# A minibinder against DNA polymerase III subunit epsilon

Let's begin with the starting design, a helical minibinder of 92 residues, and how it sat on its target, DNA polymerase III subunit epsilon. Every structure and effect here was predicted, and no binding measurements were involved.

Target sequence: MKTSFTAIDFETATSHHICSVGIVTFENGEIIDEYHALIKPPNNEYNWHNIKVHGITERHTQNMPSFNEIYPEIKKRIHGKTLVAHNESFDRNVLTKTMRDYSIDYSELNIAEKWVCTMKIYKAKGYKPANLNACCQQNNIQLEHHQALSDARACGKLFLIA

Starting design: QFNIEEIAKAMGSPGGVEELLFTLLEMHKDGKISEEQFEDAVFDIYSAGFSIEVYEEVVKFLEEVVEQNPELKDLLEDAIDNLEDRVEYLSQ

This is the structural model for those sequences.
């Protein structure tokens, strides 16, 4: 059983612009912290396909903090952690591009250059498809897909049973 | 000296995106761009707003490249995963 790790999921408004984050920390097989935030993306701008997928709109985020304002809450939870994501390269790129936009050095997080990827783990197990929904259905993990906290929690559970 | 995002948008077809990706692969092989720069360019393609059909054909192309060049699997696996996710995302 994995002793300590932190699962993370972002939802994007358009491009790499974060509009929601979910962070779930596991210790000794138990969830010890869950964090969810809505984030005001640059210019509060959304792509309509993204809205269709996750349901977050301009009205939901117009009065929410920007990434740089919420970053201390994110850093506090992921600094020095073993990060886990489903298709980690996507979320890692979203995070690194966003931090670069705000001139925040990725190295200050003290985390690995590449994270643990549950999609790769499940592909190696022979899953086809290995998307989050398919993996959760096969393993009877409850999922409110495209909600950042639910997606992060499900990702962490998939890593526990991998 | 073109912006990768501008080039990707201008091409707008499977063949154009595939040529761009091939060029980026050659540049990486030649040491002209880093793995990080390659990943950045792939993300720009992901976010460029092409049709589902373009992304589907690009995924097929990259899978064929890996099949015939197994040494490229580690470099291209993340790109394929991201573009497959884009197809799924746009299908919803």
């Amino acid at each position: 059983m994995k002793t300590s790790f932190t699962a993370i999921d972002f939802e994007t408004a358009t491009s790499h612009h974060i509009c929601s984050v979910g962070i779930v920390t596991f210790e000794n097989g138990e969830i010890i912290d869950e964090y969810h935030a809505l984030i005001k993306p640059p210019n509060n701008e959304y792509n309509w396909h993204n809205i269709k997928v996750h349901g977050i709109t301009e009205r939901h985020t117009q009065n929410m903090p920007s990434f740089n304002e919420i970053y201390p809450e994110i850093k506090k939870r992921i600094h020095g952690k073993t990060l886990v994501a489903h298709n980690e390269s996507f979320d890692r790129n979203v995070l690194t591009k966003t931090m670069r936009d705000y001139s925040i050095d990725y190295s200050e997080l003290n985390i690995a250059e590449k994270w643990v990827c549950t999609m790769k783990i499940y592909k190696a197990k022979g899953y086809k498809p290995a998307n989050l929904n398919a993996c959760c259905q096969q393993n009877n993990i409850q999922l409110e897909h495209h909600q950042a906290l639910s997606d992060a929690r499900a990702c962490g559970k998939l890593f526990l049973i991998a | 000296q073109f912006n990768i995002e501008e080039i990707a948008k201008a091409m707008g077809s499977p063949g154009g995106v595939e040529e761009l990706l091939f060029t980026l692969l050659e540049m990486h092989k030649d040491g002209k761009i880093s793995e990080e720069q390659f990943e950045d360019a792939v993300f720009d393609i992901y976010s460029a707003g092409f049709s589902i059909e373009v992304y589907e054909e690009v995924v097929k192309f990259l899978e064929e490249v890996v099949e015939q060049n197994p040494e490229l699997k580690d470099l291209l696996e993340d790109a394929i995963d991201n573009l497959e996710d884009r197809v799924e995302y746009l299908s919803q």

The binder's helix 3 laid Phe43 against the target's His16, Phe90, Asn93, Val94 and Lys97, while the acidic side chains around it paired with the target's Arg92, Lys97, Arg100 and Lys114. Helix 5 brought more acids to the target's Lys120 and Lys123, and its far end rested on the target's His49, Asn50 and Val53.

At each step, we'll compare an edited binder with the parent, meaning the best design up to that point.

## Helix 3 and its surroundings

The first step combined Glu39Lys, Glu77Tyr and Arg86Phe, and against the parent it likely lost on binding by a wide margin. Glu39 had formed salt bridges with the target's Arg92 and Lys114, Glu77 had leaned on Lys120, and Arg86 had grazed Asn50. Afterwards, the binder could not be placed reliably. A lysine facing positive charges is a natural suspect, but any of the edits could have contributed.

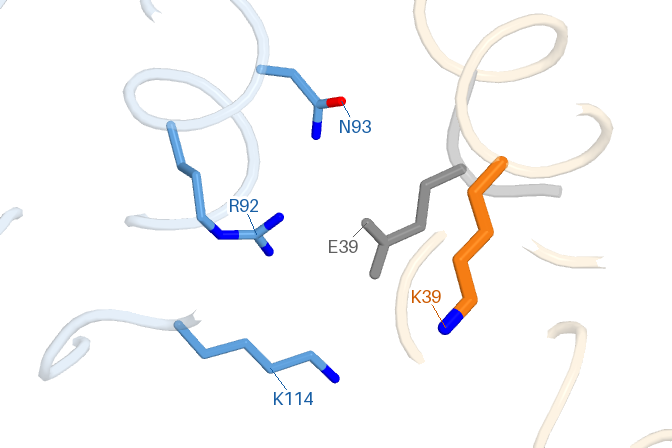
Glu39Lys near the target's Arg92, Asn93 and Lys114, with the old side chain in gray, the new one in orange and target residues in blue. In every panel, a dashed line is a polar contact in that particular model; a bond that most other predictions lack is treated as absent in the text.

For Tyr46Arg, the binding outlook was likely positive, and this became the parent. Both side chains packed against the target's Phe90, and arginine's flat guanidinium group may suit that ring through a cation–π interaction. Elsewhere, the binder's Glu5 gained a hydrogen bond to the target's Ser15, while Glu35, Glu36 and Glu39 lost salt bridges.

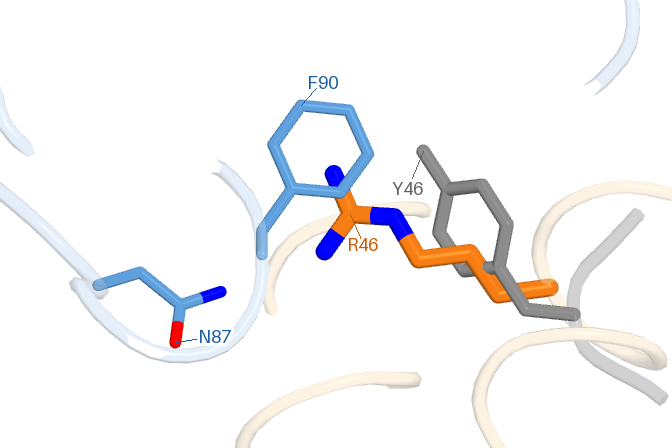
Tyr46Arg beside the target's Asn87 and Phe90.

With Glu5Thr, in helix 1, binding would probably have been compromised, so the parent stayed. Glutamate had touched and hydrogen-bonded to the target's Ser15, whereas threonine, presumably too short, made no lasting contact. The binder's Glu35 and Glu39 recovered salt bridges, apparently without making up the difference.

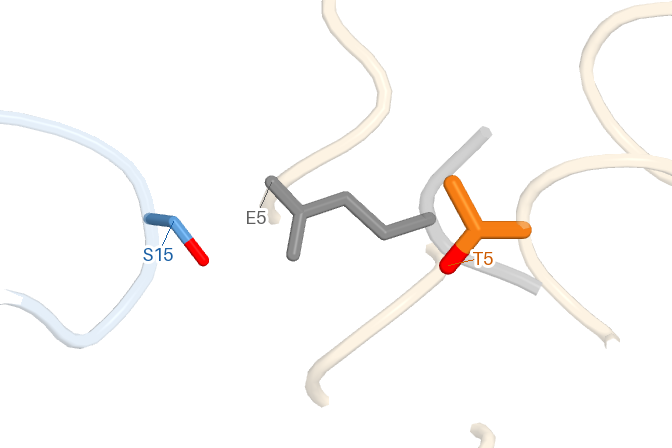
Glu5Thr and the target's Ser15.

The pair Asp44Tyr and Asp81Trp seemed to hurt predicted binding and was dropped. The aspartates had formed salt bridges with the target's Lys97 and Lys123, respectively. The rings still packed against those lysines, but tryptophan traded the target's Met119 for Lys120. Losing the charge pairing may have mattered, though we cannot separate the two edits.

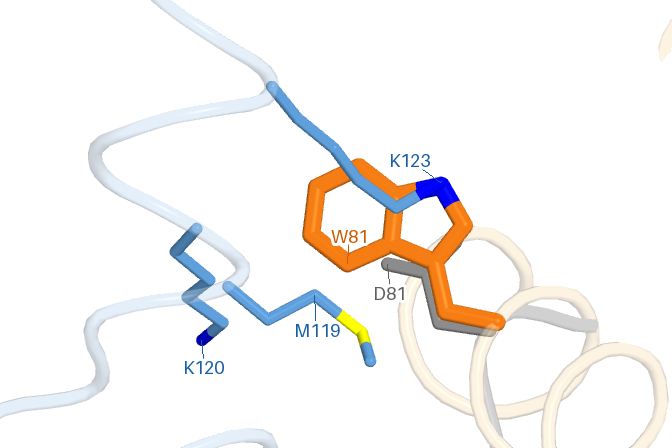
Asp81Trp among the target's Met119, Lys120 and Lys123.

The predicted effect of Glu39Asp on binding was a reduction, and it too was dropped. In this parent, Glu39 had no stable contact, and aspartate only brushed the target's Asn93. That explains little, although the binder's Glu5 also let go of the target's Ser15.

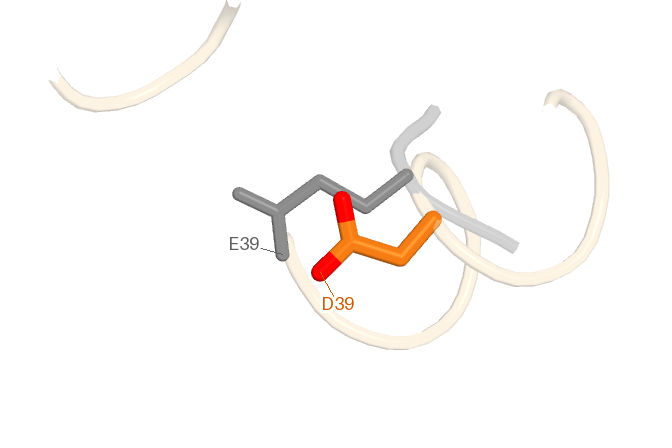
Glu39Asp, with no target residue near enough to be drawn.

## The central patch and the lysine edge

Against the parent, Phe43Pro with Ser47Met likely tied on binding, so the parent remained. Proline kept only the target's Asn93 from phenylalanine's broad footprint. But look one helical turn along: serine had touched just the target's Ser15, and methionine now also covered His16, Phe90, Asn93, Val94 and Lys97. It apparently took over phenylalanine's job.

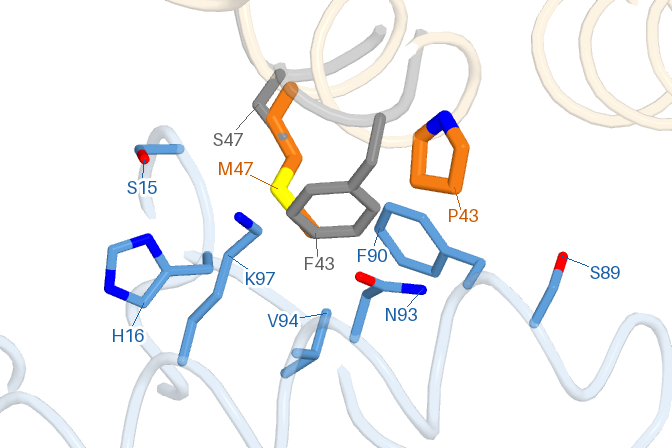
Ser47Met and Phe43Pro against the target's Ser15, His16, Phe90, Asn93, Val94 and Lys97.

For Asp78Glu with Asp81Gln, in helix 5, the binding outlook was likely neutral, and neither was kept. Position 78 went from a salt bridge with the target's Lys120 to a glancing touch. Glutamine at 81 stayed on the target's Met119 and replaced the salt bridge to Lys123 with a hydrogen bond. This suggests that a neutral polar partner can serve here.

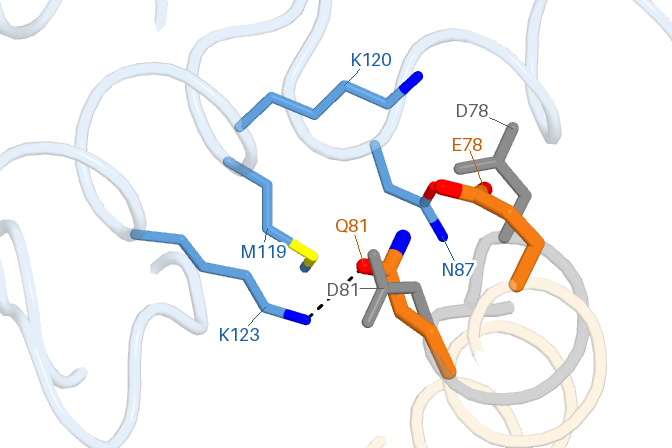
Asp81Gln and Asp78Glu near the target's Asn87, Met119, Lys120 and Lys123.

## The loops and helix 5

Had we adopted Gly12Thr, binding would probably have suffered. Neither residue at this loop position held a contact with the target, yet the binder's Glu5 lost the target's Ser15. Glycine permits backbone angles that threonine resists, so perhaps the loop needed that freedom.

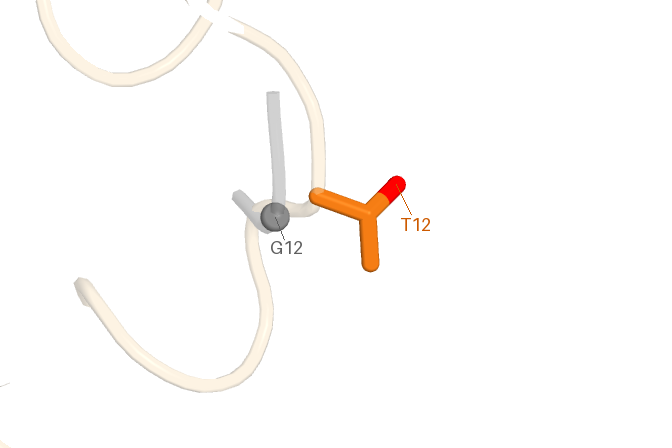
Gly12Thr, with the old binder laid onto the new pose and no target residue close enough to show.

Leu90Val seemed to hurt predicted binding badly and was discarded. Both side chains packed against the target's His49, so the contacts don't account for so large a drop. Valine's shorter reach, or its poorer fit in a helix, may have been responsible.

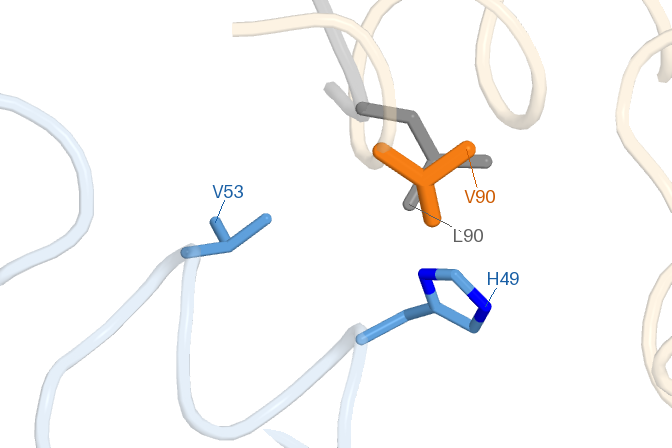
Leu90Val beside the target's His49 and Val53.

The expected effect of Asn82Ser with Glu88His on binding was neutral, leaving the parent in place. Serine gave up asparagine's hydrogen bonds to the target's Asn87 and Ser89, while histidine rested on Asn131 as glutamate had. The binder's Gln92 gained a hydrogen bond to the target's His145, so the lost bonds may have been either dispensable or offset.

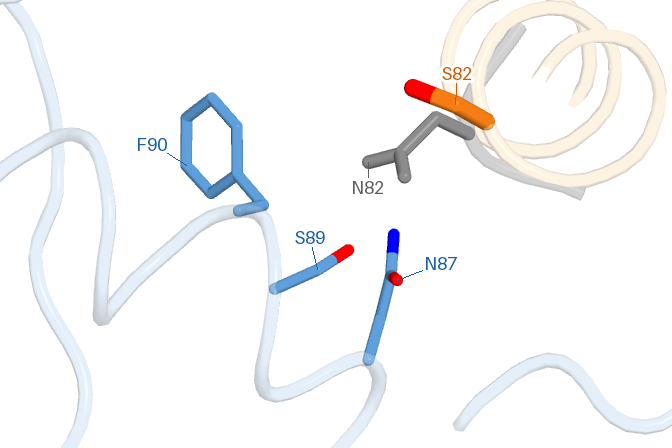
Asn82Ser near the target's Asn87, Ser89 and Phe90.

Asp85Leu with Leu90Tyr likely tied with the parent on binding and was not carried forward. Leucine at 85 lost aspartate's hydrogen bond to the target's Asn87, but still packed there and also reached Met119 and Asn131. Tyrosine at 90 stayed on the target's His49. Either both edits were tolerated, or one masked the other.

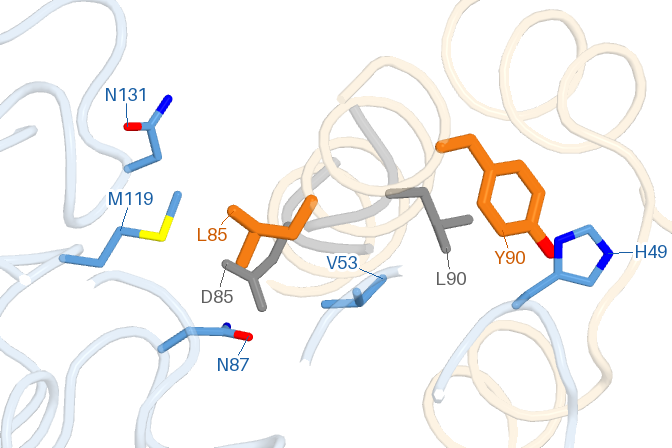
Asp85Leu and Leu90Tyr with the target's His49, Val53, Asn87, Met119 and Asn131.

For Phe50Trp, in a loop, the binding outlook was likely negative, and the parent stood. Each ring only skimmed the target's His49, while the binder's Glu5 lost the target's Ser15. The extra bulk may have nudged the binder, but the local contacts offer no explanation.

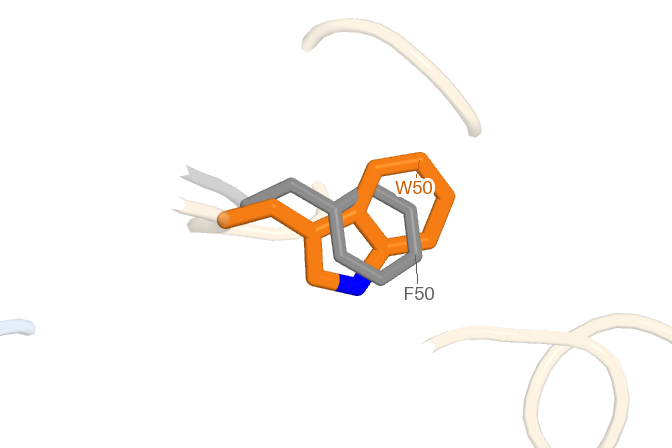
Phe50Trp, with no target residue within drawing distance.

## Helix 3 and its acidic flank

With Arg46Lys, binding would probably have been severely compromised, so arginine stayed. Lysine kept both the positive charge and the packing on the target's Phe90, though the binder's Tyr89 lost a hydrogen bond to the target's Glu11. Since tyrosine and lysine both fell short of arginine, I'd infer that the site prefers a group that is both flat and charged.

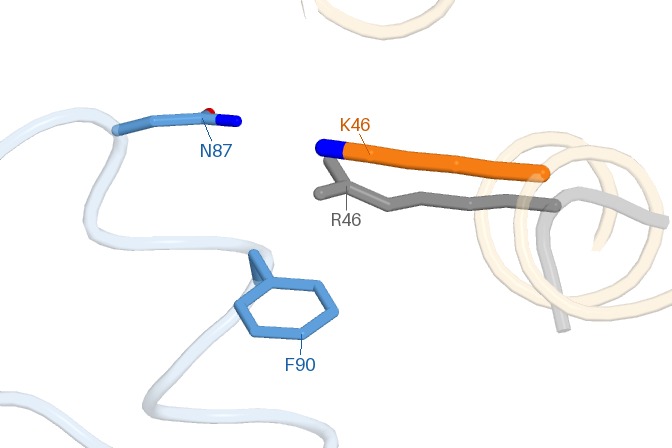
Arg46Lys next to the target's Asn87 and Phe90.

Together, Lys32Glu, Glu36Leu and Asp85Leu seemed to help predicted binding greatly, giving a new parent. Loop position 32 had no stable target contact before or after. Glu36 had also lacked one, but leucine packed against the target's Glu113 and Lys114. Leu85 again exchanged the hydrogen bond to the target's Asn87 for packing on Asn87 and Met119.

The binder's Glu35 and Glu39 also regained salt bridges, although Glu39 came close to the target's like-charged Glu88. Added nonpolar contact plausibly helped, but no single edit can take the credit, and Asp85Leu had only tied in different company.

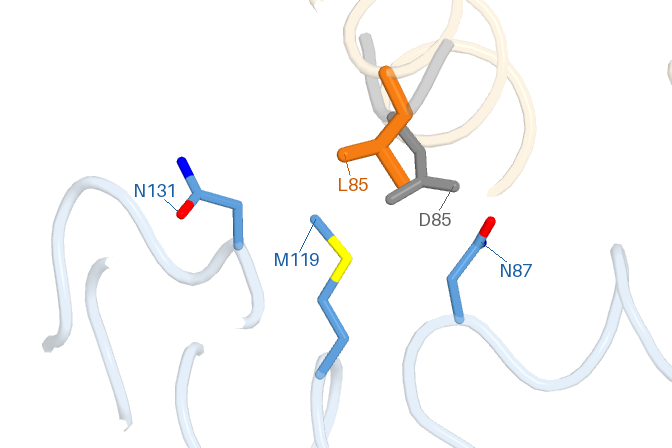
Asp85Leu against the target's Asn87, Met119 and Asn131.

The predicted effect of Thr23Ile with Asp40Glu on binding was an improvement, and both were kept. Position 23, in helix 2, made no lasting target contact either way. Asp40 had paired with the target's Lys97, and the longer glutamate held that bridge, added one to Arg100 and packed on Asn93. Extra reach is an appealing explanation, though isoleucine may have contributed through the binder's fold.

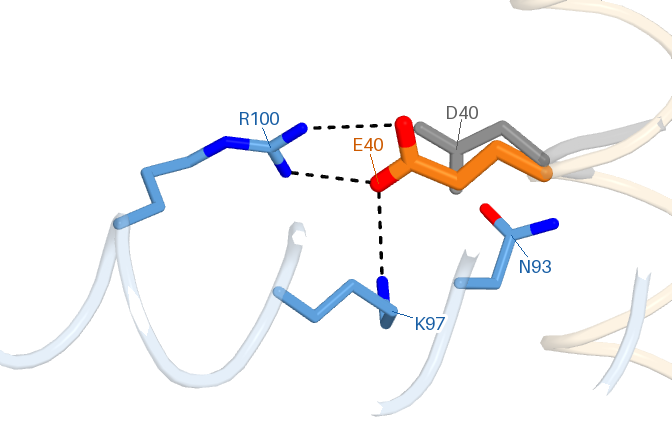
Asp40Glu with the target's Asn93, Lys97 and Arg100.

## What this target wants

That step gave the best design overall, carrying Thr23Ile, Lys32Glu, Glu36Leu, Asp40Glu, Tyr46Arg and Asp85Leu. It was predicted to bind far better than the starting design, with a confidently modelled interface.

Final design: QFNIEEIAKAMGSPGGVEELLFILLEMHKDGEISELQFEEAVFDIRSAGFSIEVYEEVVKFLEEVVEQNPELKDLLEDAIDNLELRVEYLSQ

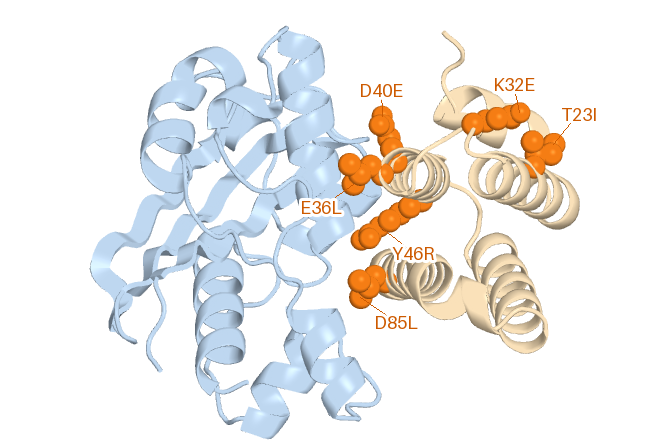
The whole final complex, with the target in pale blue, the binder in pale orange and the side chains that differ from the start as orange spheres.

So what should you take away? The predictions favored a large nonpolar side chain on the target's patch around Phe90 and Val94, supplied by the binder's Phe43 or possibly by methionine at 47. Beside it they favored arginine at 46, which in the final model also hydrogen-bonded to the target's Asn87.

Around that center, they favored acids at binder positions 35, 39, 40 and 44, facing the target's Arg92, Lys97, Arg100 and Lys114. Positions 78 and 81 supplied polar partners for the target's Lys120 and Lys123, and Glu5 reached its Ser15. The best design also used leucines at 36, 85 and 90, against the target's Lys114, Met119 and His49, respectively.

The predictions argued most strongly against lysine at binder position 46 and valine at 90, and also against threonine at 5 or 12, aspartate at 39 and tryptophan at 50. With less certainty, because these edits came in groups, they discouraged replacing the acids that faced the target's basic residues with lysine or bulky rings.